User: The target is a bacterial protein-tyrosine-phosphatase, and the binder is a 73-residue minibinder.

Target sequence: MLFLCTGNYYRSRFAEAYFRHLASERGLEWDADSSGLRPDPRNLGNLSVHTALECRRLSIAVDARPARVTSASDFRAASHVVAVKESEHRPLMRELFPDWEARVEYWEVHDLDIATPERTLAHLRTEVERLVERLESDGTSTSHP

Starting binder: SRERADRLQGVAVQMFDRGALTRRQAAELYQSLVRRFAAAGVDDDDDDAEARVIEETVDDFLRANGLSRSDFQ

Computed backbone of the complex, before any changes:
């Protein structure tokens, strides 16, 4: 599983951590990773304080690693790719990775310019939970390959 | 440095985890810490100076919010 946002600092980092936690709890054979379509070097430190605080509130682990720039190999390595905000990320995907633009799942999770951290993180939790439930249901389906 | 920013974030997250600060206050404390170090000429390896700036910033923040360290120990 690969989560994308612009910066790989805030939204995609939380989605990665929360998905990994839920997938582990459910016994799913899914790992998680994240990267940024255009990381901002002006971001303070390696990880948004909002992601760190939410992960602490939920008692889940999160890596304090630097933001990582998305590469073409990220798409080839991932079984499923989510970009957290279509209105922001579909144009960037079209510019940077046109061959992959239509193969990404898009949500519409707002950044700090539109939503409070509480609203953004609540929306991310909902979307990640729905994704995990879909994958869990698919794994219990009788329609096998 | 990125390492310093991570240590400053750790201070704010720890105070939130102990129930000393709300999420909003912890985020504000982190921003206050970052601003203080941007103005200070503290070397990344000067642990005593770093600790002093952290302590002063936390004390100022708690005072500005009507809190004290003894309320959380």
């Amino acid at each position: 599983m690969l989560f994308l946002c612009t910066g790989n600092y805030y939204r995609s980092r939380f989605a990665e951590a929360y998905f990994r936690h839920l997938a582990s709890e459910r016994g799913l054979e899914w790992d998680a990773d994240s990267s940024g379509l255009r990381p901002d070097p002006r971001n303070l430190g390696n990880l948004s304080v909002h992601t760190a605080l939410e992960c602490r509130r939920l008692s889940i682990a999160v890596d304090a690693r630097p933001a990582r720039v998305t590469s073409a190999s990220d798409f080839r390595a991932a079984s499923h790719v989510v970009a957290v905000k279509e209105s922001e990320h579909r144009p960037l995907m079209r510019e940077l990775f046109p061959d992959w633009e239509a193969r990404v799942e898009y949500w519409e999770v707002h950044d700090l310019d539109i939503a409070t951290p509480e609203r953004t993180l609540a929306h991310l939790r909902t979307e990640v939970e729905r994704l995990v439930e879909r994958l869990e249901s698919d794994g219990t389906s009788t329609s096998h390959p | 440095s990125r390492e310093r920013a991570d240590r400053l974030q750790g201070v704010a997250v720890q105070m939130f985890d102990r129930g000393a600060l709300t999420r909003r206050q912890a985020a504000e404390l982190y921003q206050s810490l970052v601003r203080r170090f941007a103005a200070a000429g503290v070397d990344d390896d000067d642990d005593d100076a770093e600790a002093r700036v952290i302590e002063e910033t936390v004390d100022d923040f708690l005072r500005a919010n009507g809190l004290s360290r003894s309320d959380f120990q």

What is the site like?

Reply: It centers on a target loop, Leu44 to Ser48, and the following helix, which presents nonpolar Val49, Ala52 and Leu53 beside charged Glu54, Arg56 and Arg57. The binder meets it with its first two helices. All structures and binding effects here are inferred by computation, not observed.

User: Taking the starting binder as the parent sequence, what does Gln9→Asp do?

Reply: Predicted affinity falls sharply. Gln9, in the binder's first helix, hydrogen bonds to the backbone of target Leu47 and rests against Val49 and Ala52. Aspartate is shorter, charged and lacks a side-chain hydrogen bond donor, so it may be unable to fill that role. The variant has no reliable placement on the target.

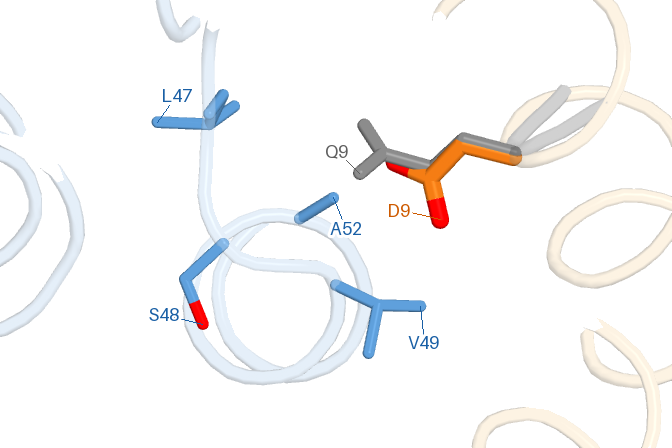
Gln9→Asp laid onto the parent's pose near target Leu47, Val49 and Ala52, with the old side chain gray, the new one orange and target residues blue. In every panel, a dashed line is a polar contact in that particular model; the text goes by what most predictions agree on, which may be fewer bonds.

User: What about Asp6→Asn?

Reply: The modelled interface improves. Asp6, in the first helix, hydrogen bonds to target Asn46. Asparagine keeps that bond, adds one to the Asn46 backbone and fits against Gly45 and Asn46, plausibly because its amide both donates and accepts. Binder Ala5 also gains target Leu44, although binder Arg2 loses Asn46 and binder Gln9 loses Ala52. This variant becomes the parent sequence.

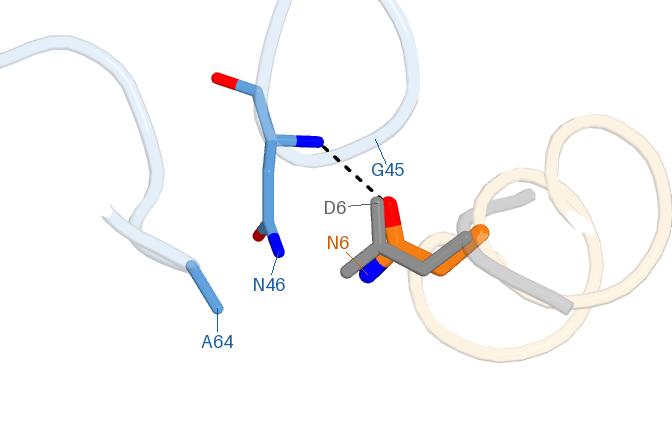
Asp6→Asn beside target Gly45, Asn46 and Ala64.

User: And Asn6→Tyr at that position?

Reply: The modelled interaction gets much weaker. The binder shifts, and tyrosine lies against target Asn43, Asp111 and Leu112, hydrogen bonding to Asp111. The bonds to Asn46 disappear, as do binder Gln9's backbone bond and the contacts of binder Ala5 with Leu44 and binder Phe16 with Arg56. The ring seems too large for the original fit.

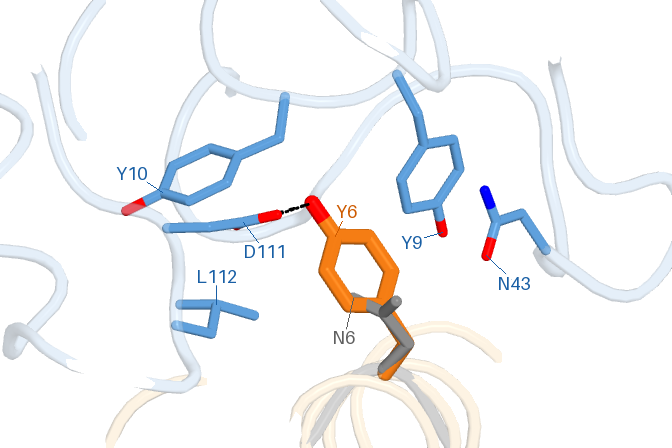
Asn6→Tyr near target Asn43, Asp111 and Leu112, with the old binder laid onto the new pose.

User: How does Gln9→Asp fare with Asn6 present?

Reply: It is computed to be highly unfavorable. The binder sits differently, with Asp9 hydrogen bonding to target Ser48 and the Val49 backbone instead of the Leu47 backbone. These new bonds apparently cannot make up for the arrangement that glutamine supports.

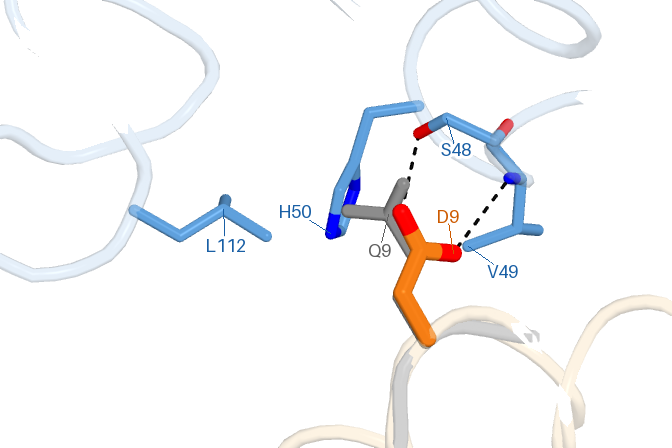
Gln9→Asp near target Ser48, Val49 and His50, with the old binder overlaid on the new pose.

User: What happens with Asn6→Gln?

Reply: Predicted affinity falls steeply. Glutamine still bonds to the backbone of target Asn46, but loses the other hydrogen bond and the close fit against Gly45 and Asn46. A salt bridge appears between binder Arg24 and target Glu118 without compensating. One extra methylene probably puts the amide out of register with the loop.

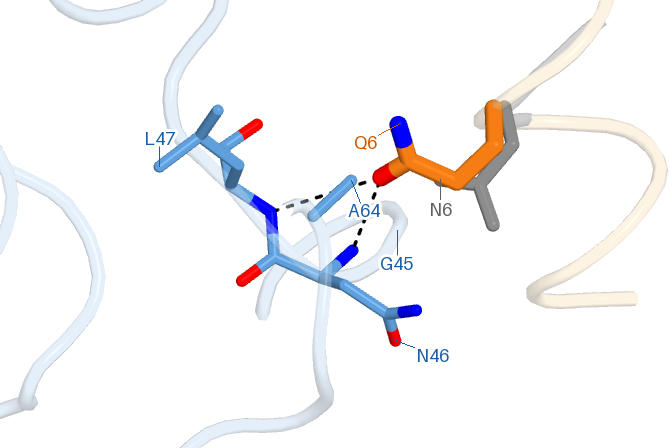
Asn6→Gln with target Gly45, Asn46 and Leu47.

User: And Phe16→Asp?

Reply: This swap is expected to reduce affinity greatly. Phe16, in the first helix, lies against target Leu53, Arg56 and Arg57, whereas the variant finds no dependable pose. An acid might seem suited to two arginines, but their side chains also offer a broad surface that a ring can cover and aspartate cannot.

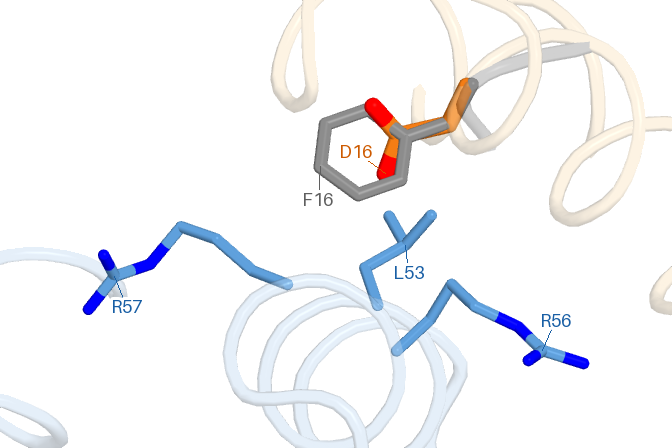
Phe16→Asp laid onto the parent's pose beside target Leu53, Arg56 and Arg57.

User: What does Val13→Ile give?

Reply: The modelled interaction gets weaker. Val13, in the first helix, touches target Leu53 and Arg56, while isoleucine keeps only Arg56. Binder Arg24 gains a salt bridge to target Glu118, but the longer side chain presumably sits less well against the target helix.

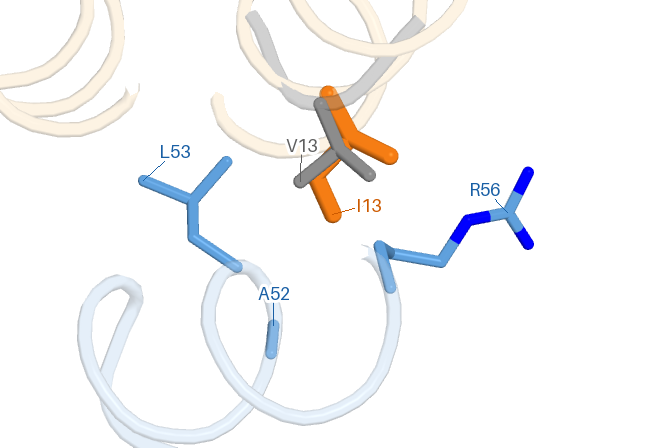
Val13→Ile facing target Ala52, Leu53 and Arg56.

User: How about Arg24→Val, in the second helix?

Reply: Predicted affinity is essentially unchanged. Arg24 only grazes target Glu118, and valine makes no lasting contact, so there seems little to lose here. The parent sequence keeps arginine.

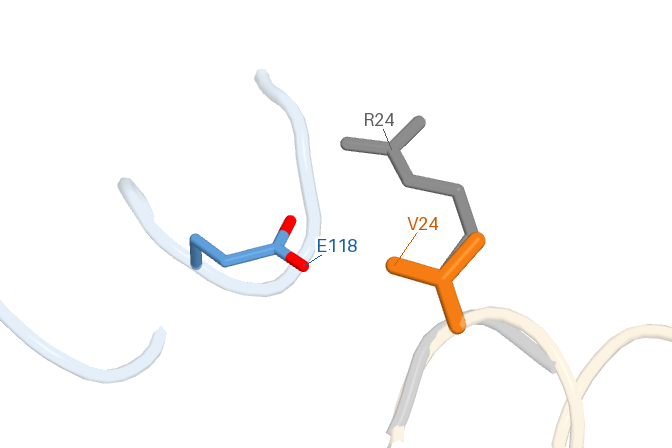
Arg24→Val near target Glu118.

User: What is the effect of Asn6→Leu?

Reply: The modelled interface deteriorates severely, and the binder cannot be placed with confidence. Leucine resembles asparagine in size and branching, but its side chain cannot hydrogen bond to target Asn46. That suggests shape alone does not satisfy this loop.

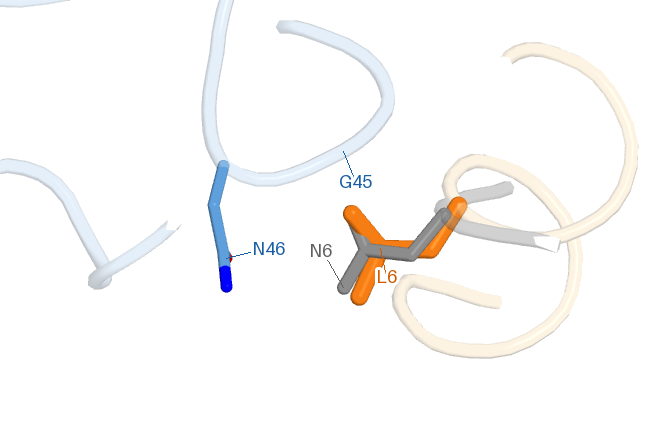
Asn6→Leu beside target Gly45 and Asn46.

User: And Asp17→Gly, in the first helix?

Reply: Predicted affinity rises. Asp17 leans on target Arg56 and forms a salt bridge with it, while glycine hardly reaches it. However, binder Gln9 and Val13 both gain contact with target Ala52. Removing the side chain may let the helix settle closer, outweighing the lost charge pair. Gly17 joins Asn6 in the parent sequence.

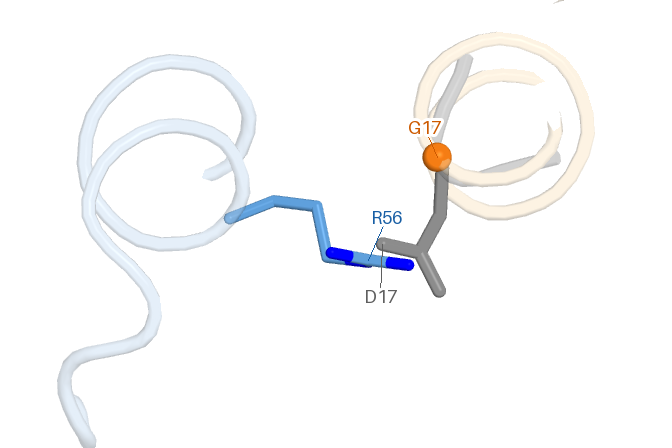
Asp17→Gly next to target Arg56.

User: What about Tyr30→Ile?

Reply: The swap is computed to be strongly unfavorable. Tyr30 extends from the second helix to target Val49, and with isoleucine no trustworthy pose emerges. Although isoleucine is hydrophobic, it probably lacks the reach and flat face of the ring.

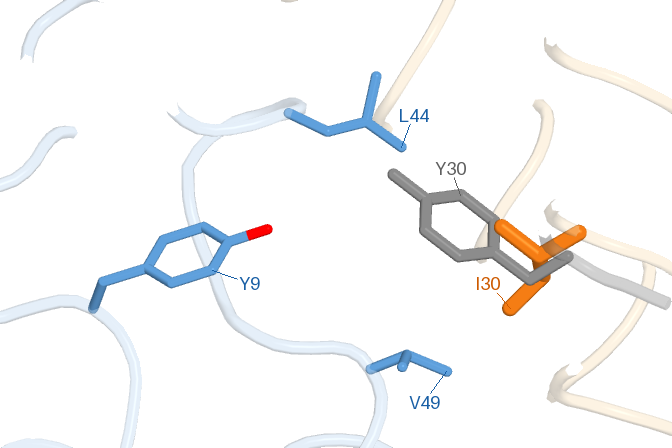
Tyr30→Ile with target Tyr9, Leu44 and Val49.

User: How does Ala27→Gly turn out?

Reply: The modelled interaction gets far weaker. Ala27, in the second helix, brushes target Val49, His50 and Leu53. Glycine brushes only Leu53, and binder Asn6 loses its contact with target Gly45. These small changes hardly explain so large an effect, though glycine's flexibility may also loosen the helix.

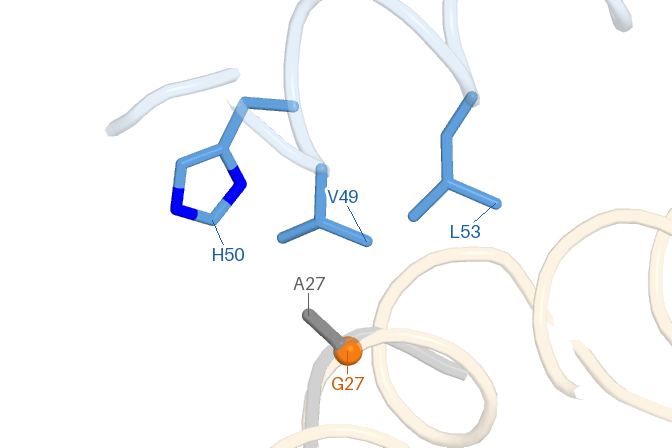
Ala27→Gly facing target Val49, His50 and Leu53.

User: And Gly17→Ala?

Reply: Predicted affinity falls a long way. Gly17 just skims target Arg56, and the alanine variant has no reliable pose. A methyl group might obstruct a close approach, or the backbone might favor a shape open to glycine. Yet the larger aspartate is accommodated in earlier designs, so the cause is uncertain.

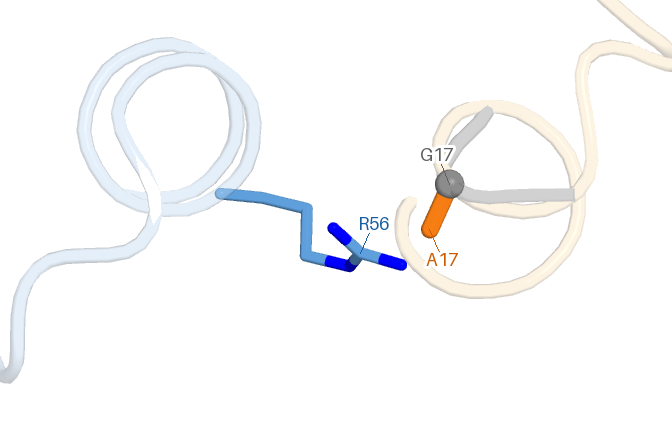
Gly17→Ala laid onto the parent's pose beside target Arg56.

User: What does Asn65→Gln do, in the third helix?

Reply: The modelled interface deteriorates markedly. Neither side chain keeps any contact with the target, yet the binder shifts and its Asn6 comes away from target Gly45. The contacts at position 65 offer no explanation.

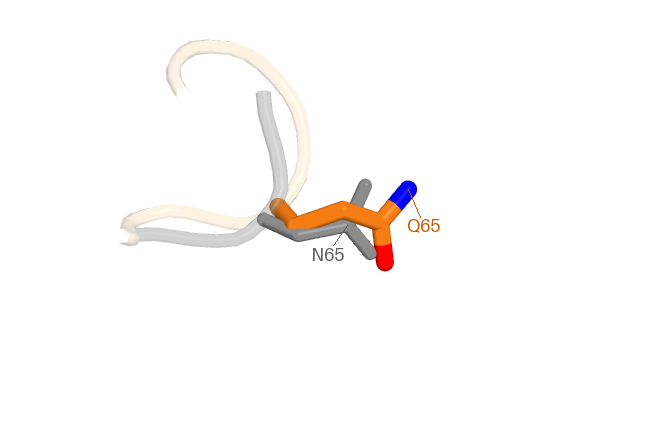
Asn65→Gln with the old binder laid onto the new pose and no target residue near enough to draw.

User: What happens with Phe16→Gln?

Reply: It is expected to reduce affinity substantially. The ring that covers target Leu53, Arg56 and Arg57 is gone, and the binder's placement becomes uncertain. Since neutral glutamine fares poorly too, the earlier aspartate result probably reflects the missing ring more than the added charge.

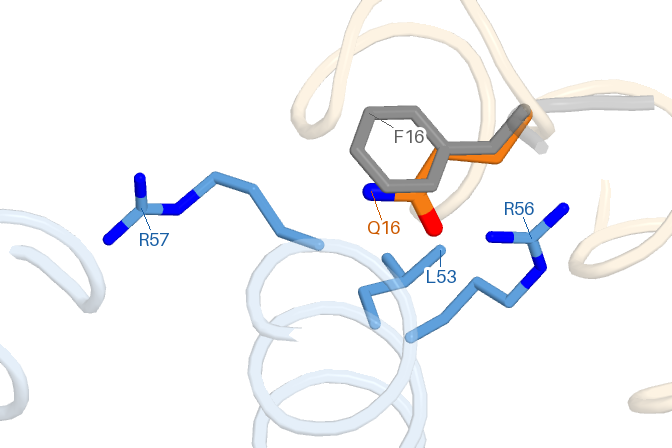
Phe16→Gln overlaid on the parent's pose near target Leu53, Arg56 and Arg57.

User: How about Arg23→Ala?

Reply: The modelled interaction stays about as strong. Arg23, in the second helix, contacts target Leu53 and Glu118 and forms a salt bridge with Glu54, but also sits near the positive Arg57. Alanine retains only a faint touch on Leu53. Lost attraction and relieved repulsion may roughly cancel, and the parent sequence keeps Arg23.

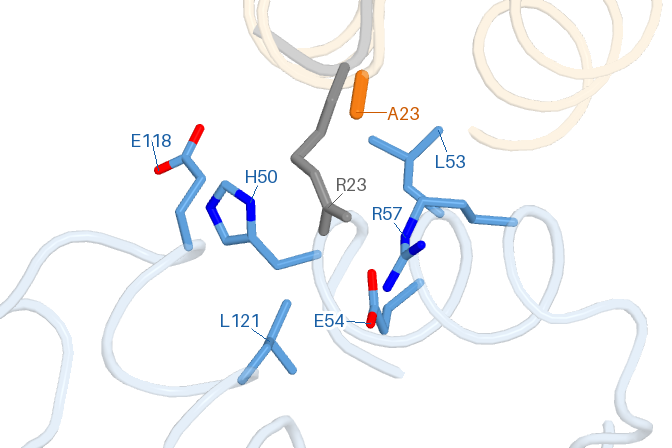
Arg23→Ala among target Leu53, Glu54, Arg57 and Glu118.

User: And Ala27→Thr?

Reply: This is computed to be roughly neutral. Like alanine, threonine lightly touches target Val49, His50 and Leu53. Taken with the glycine variant, this suggests that the position needs some side chain and has room for a slightly larger one. Alanine stays.

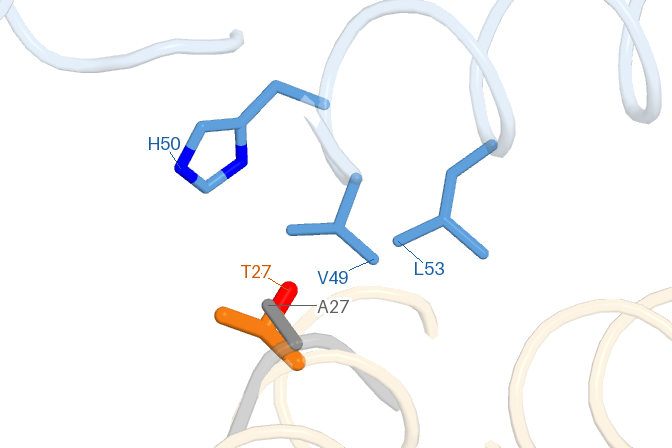
Ala27→Thr beside target Val49, His50 and Leu53.

User: What does Phe16→Asp do now that Gly17 is its neighbor?

Reply: Predicted affinity again falls sharply. No convincing pose replaces the one in which the ring meets target Leu53, Arg56 and Arg57. Removing the neighboring acid at binder position 17 evidently does not make aspartate suitable here.

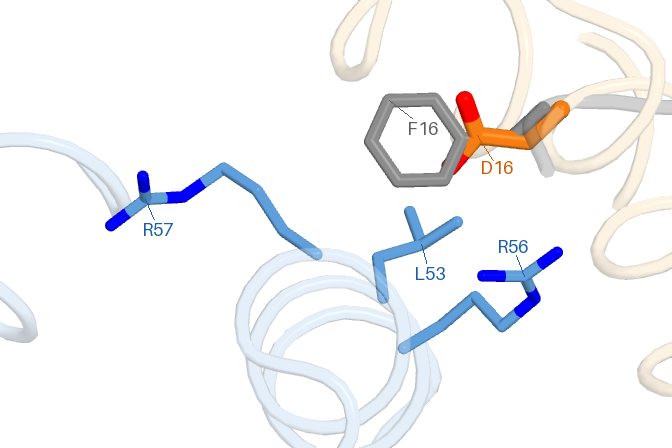
Phe16→Asp laid onto the earlier pose with target Leu53, Arg56 and Arg57.

User: And Val13→Phe?

Reply: The modelled interface deteriorates greatly. Val13 nestles among target Ala52, Leu53 and Arg56, while the phenylalanine variant cannot be positioned reliably. Together with the milder loss for isoleucine, this points to a tight space that bulkier side chains overfill.

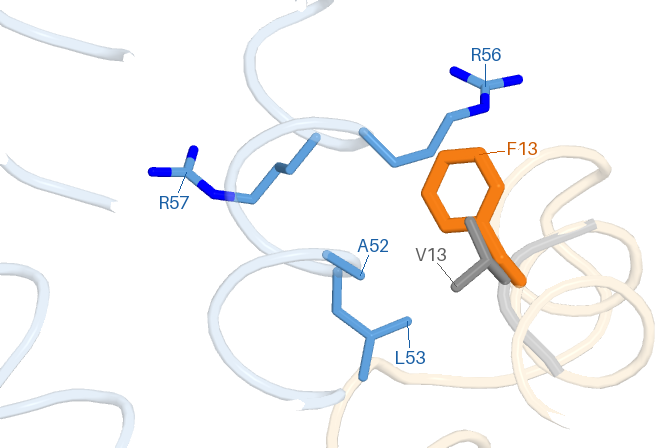
Val13→Phe laid onto the parent's pose near target Ala52, Leu53, Arg56 and Arg57.

User: Which design is best overall?

Reply: The one carrying Asp6→Asn/Asp17→Gly. Its predicted affinity is far above that of the starting binder, and its interface is modelled with confidence.

Final binder: SRERANRLQGVAVQMFGRGALTRRQAAELYQSLVRRFAAAGVDDDDDDAEARVIEETVDDFLRANGLSRSDFQ

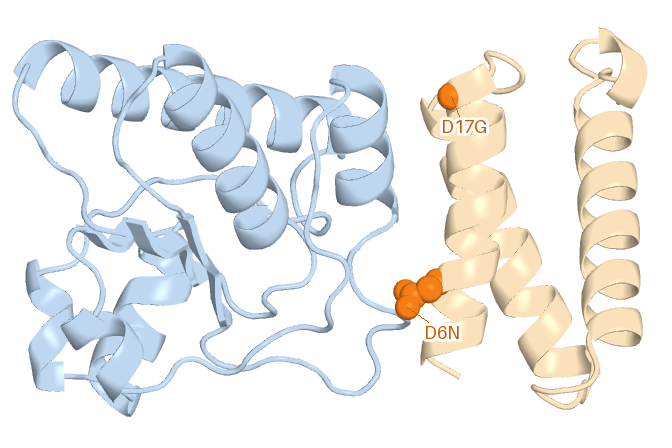
The whole final complex, with the target pale blue, the binder pale orange and the side chains that differ from the start as orange spheres.

User: So what does this target want from a binder?

Reply: At the target loop, the predictions favor well-placed amides: asparagine at binder position 6 for target Asn46, and glutamine at position 9 for the Leu47 backbone. Along the target helix, they favor fitted nonpolar surfaces, with compact valine at position 13, phenylalanine at 16 over Leu53, Arg56 and Arg57, and tyrosine at 30 against Val49. Glycine is the best of the residues tried at 17, and either alanine or threonine suits 27.

Salt bridges appear to matter less, since binder Arg23 and Arg24 can each be replaced with little predicted change. The predictions argue against changing the length or polarity of binder Asn6, putting an acid at 9, enlarging 13, removing the rings at 16 or 30, and placing glycine at 27. For less clear reasons, they also disfavor alanine at 17 and glutamine at 65.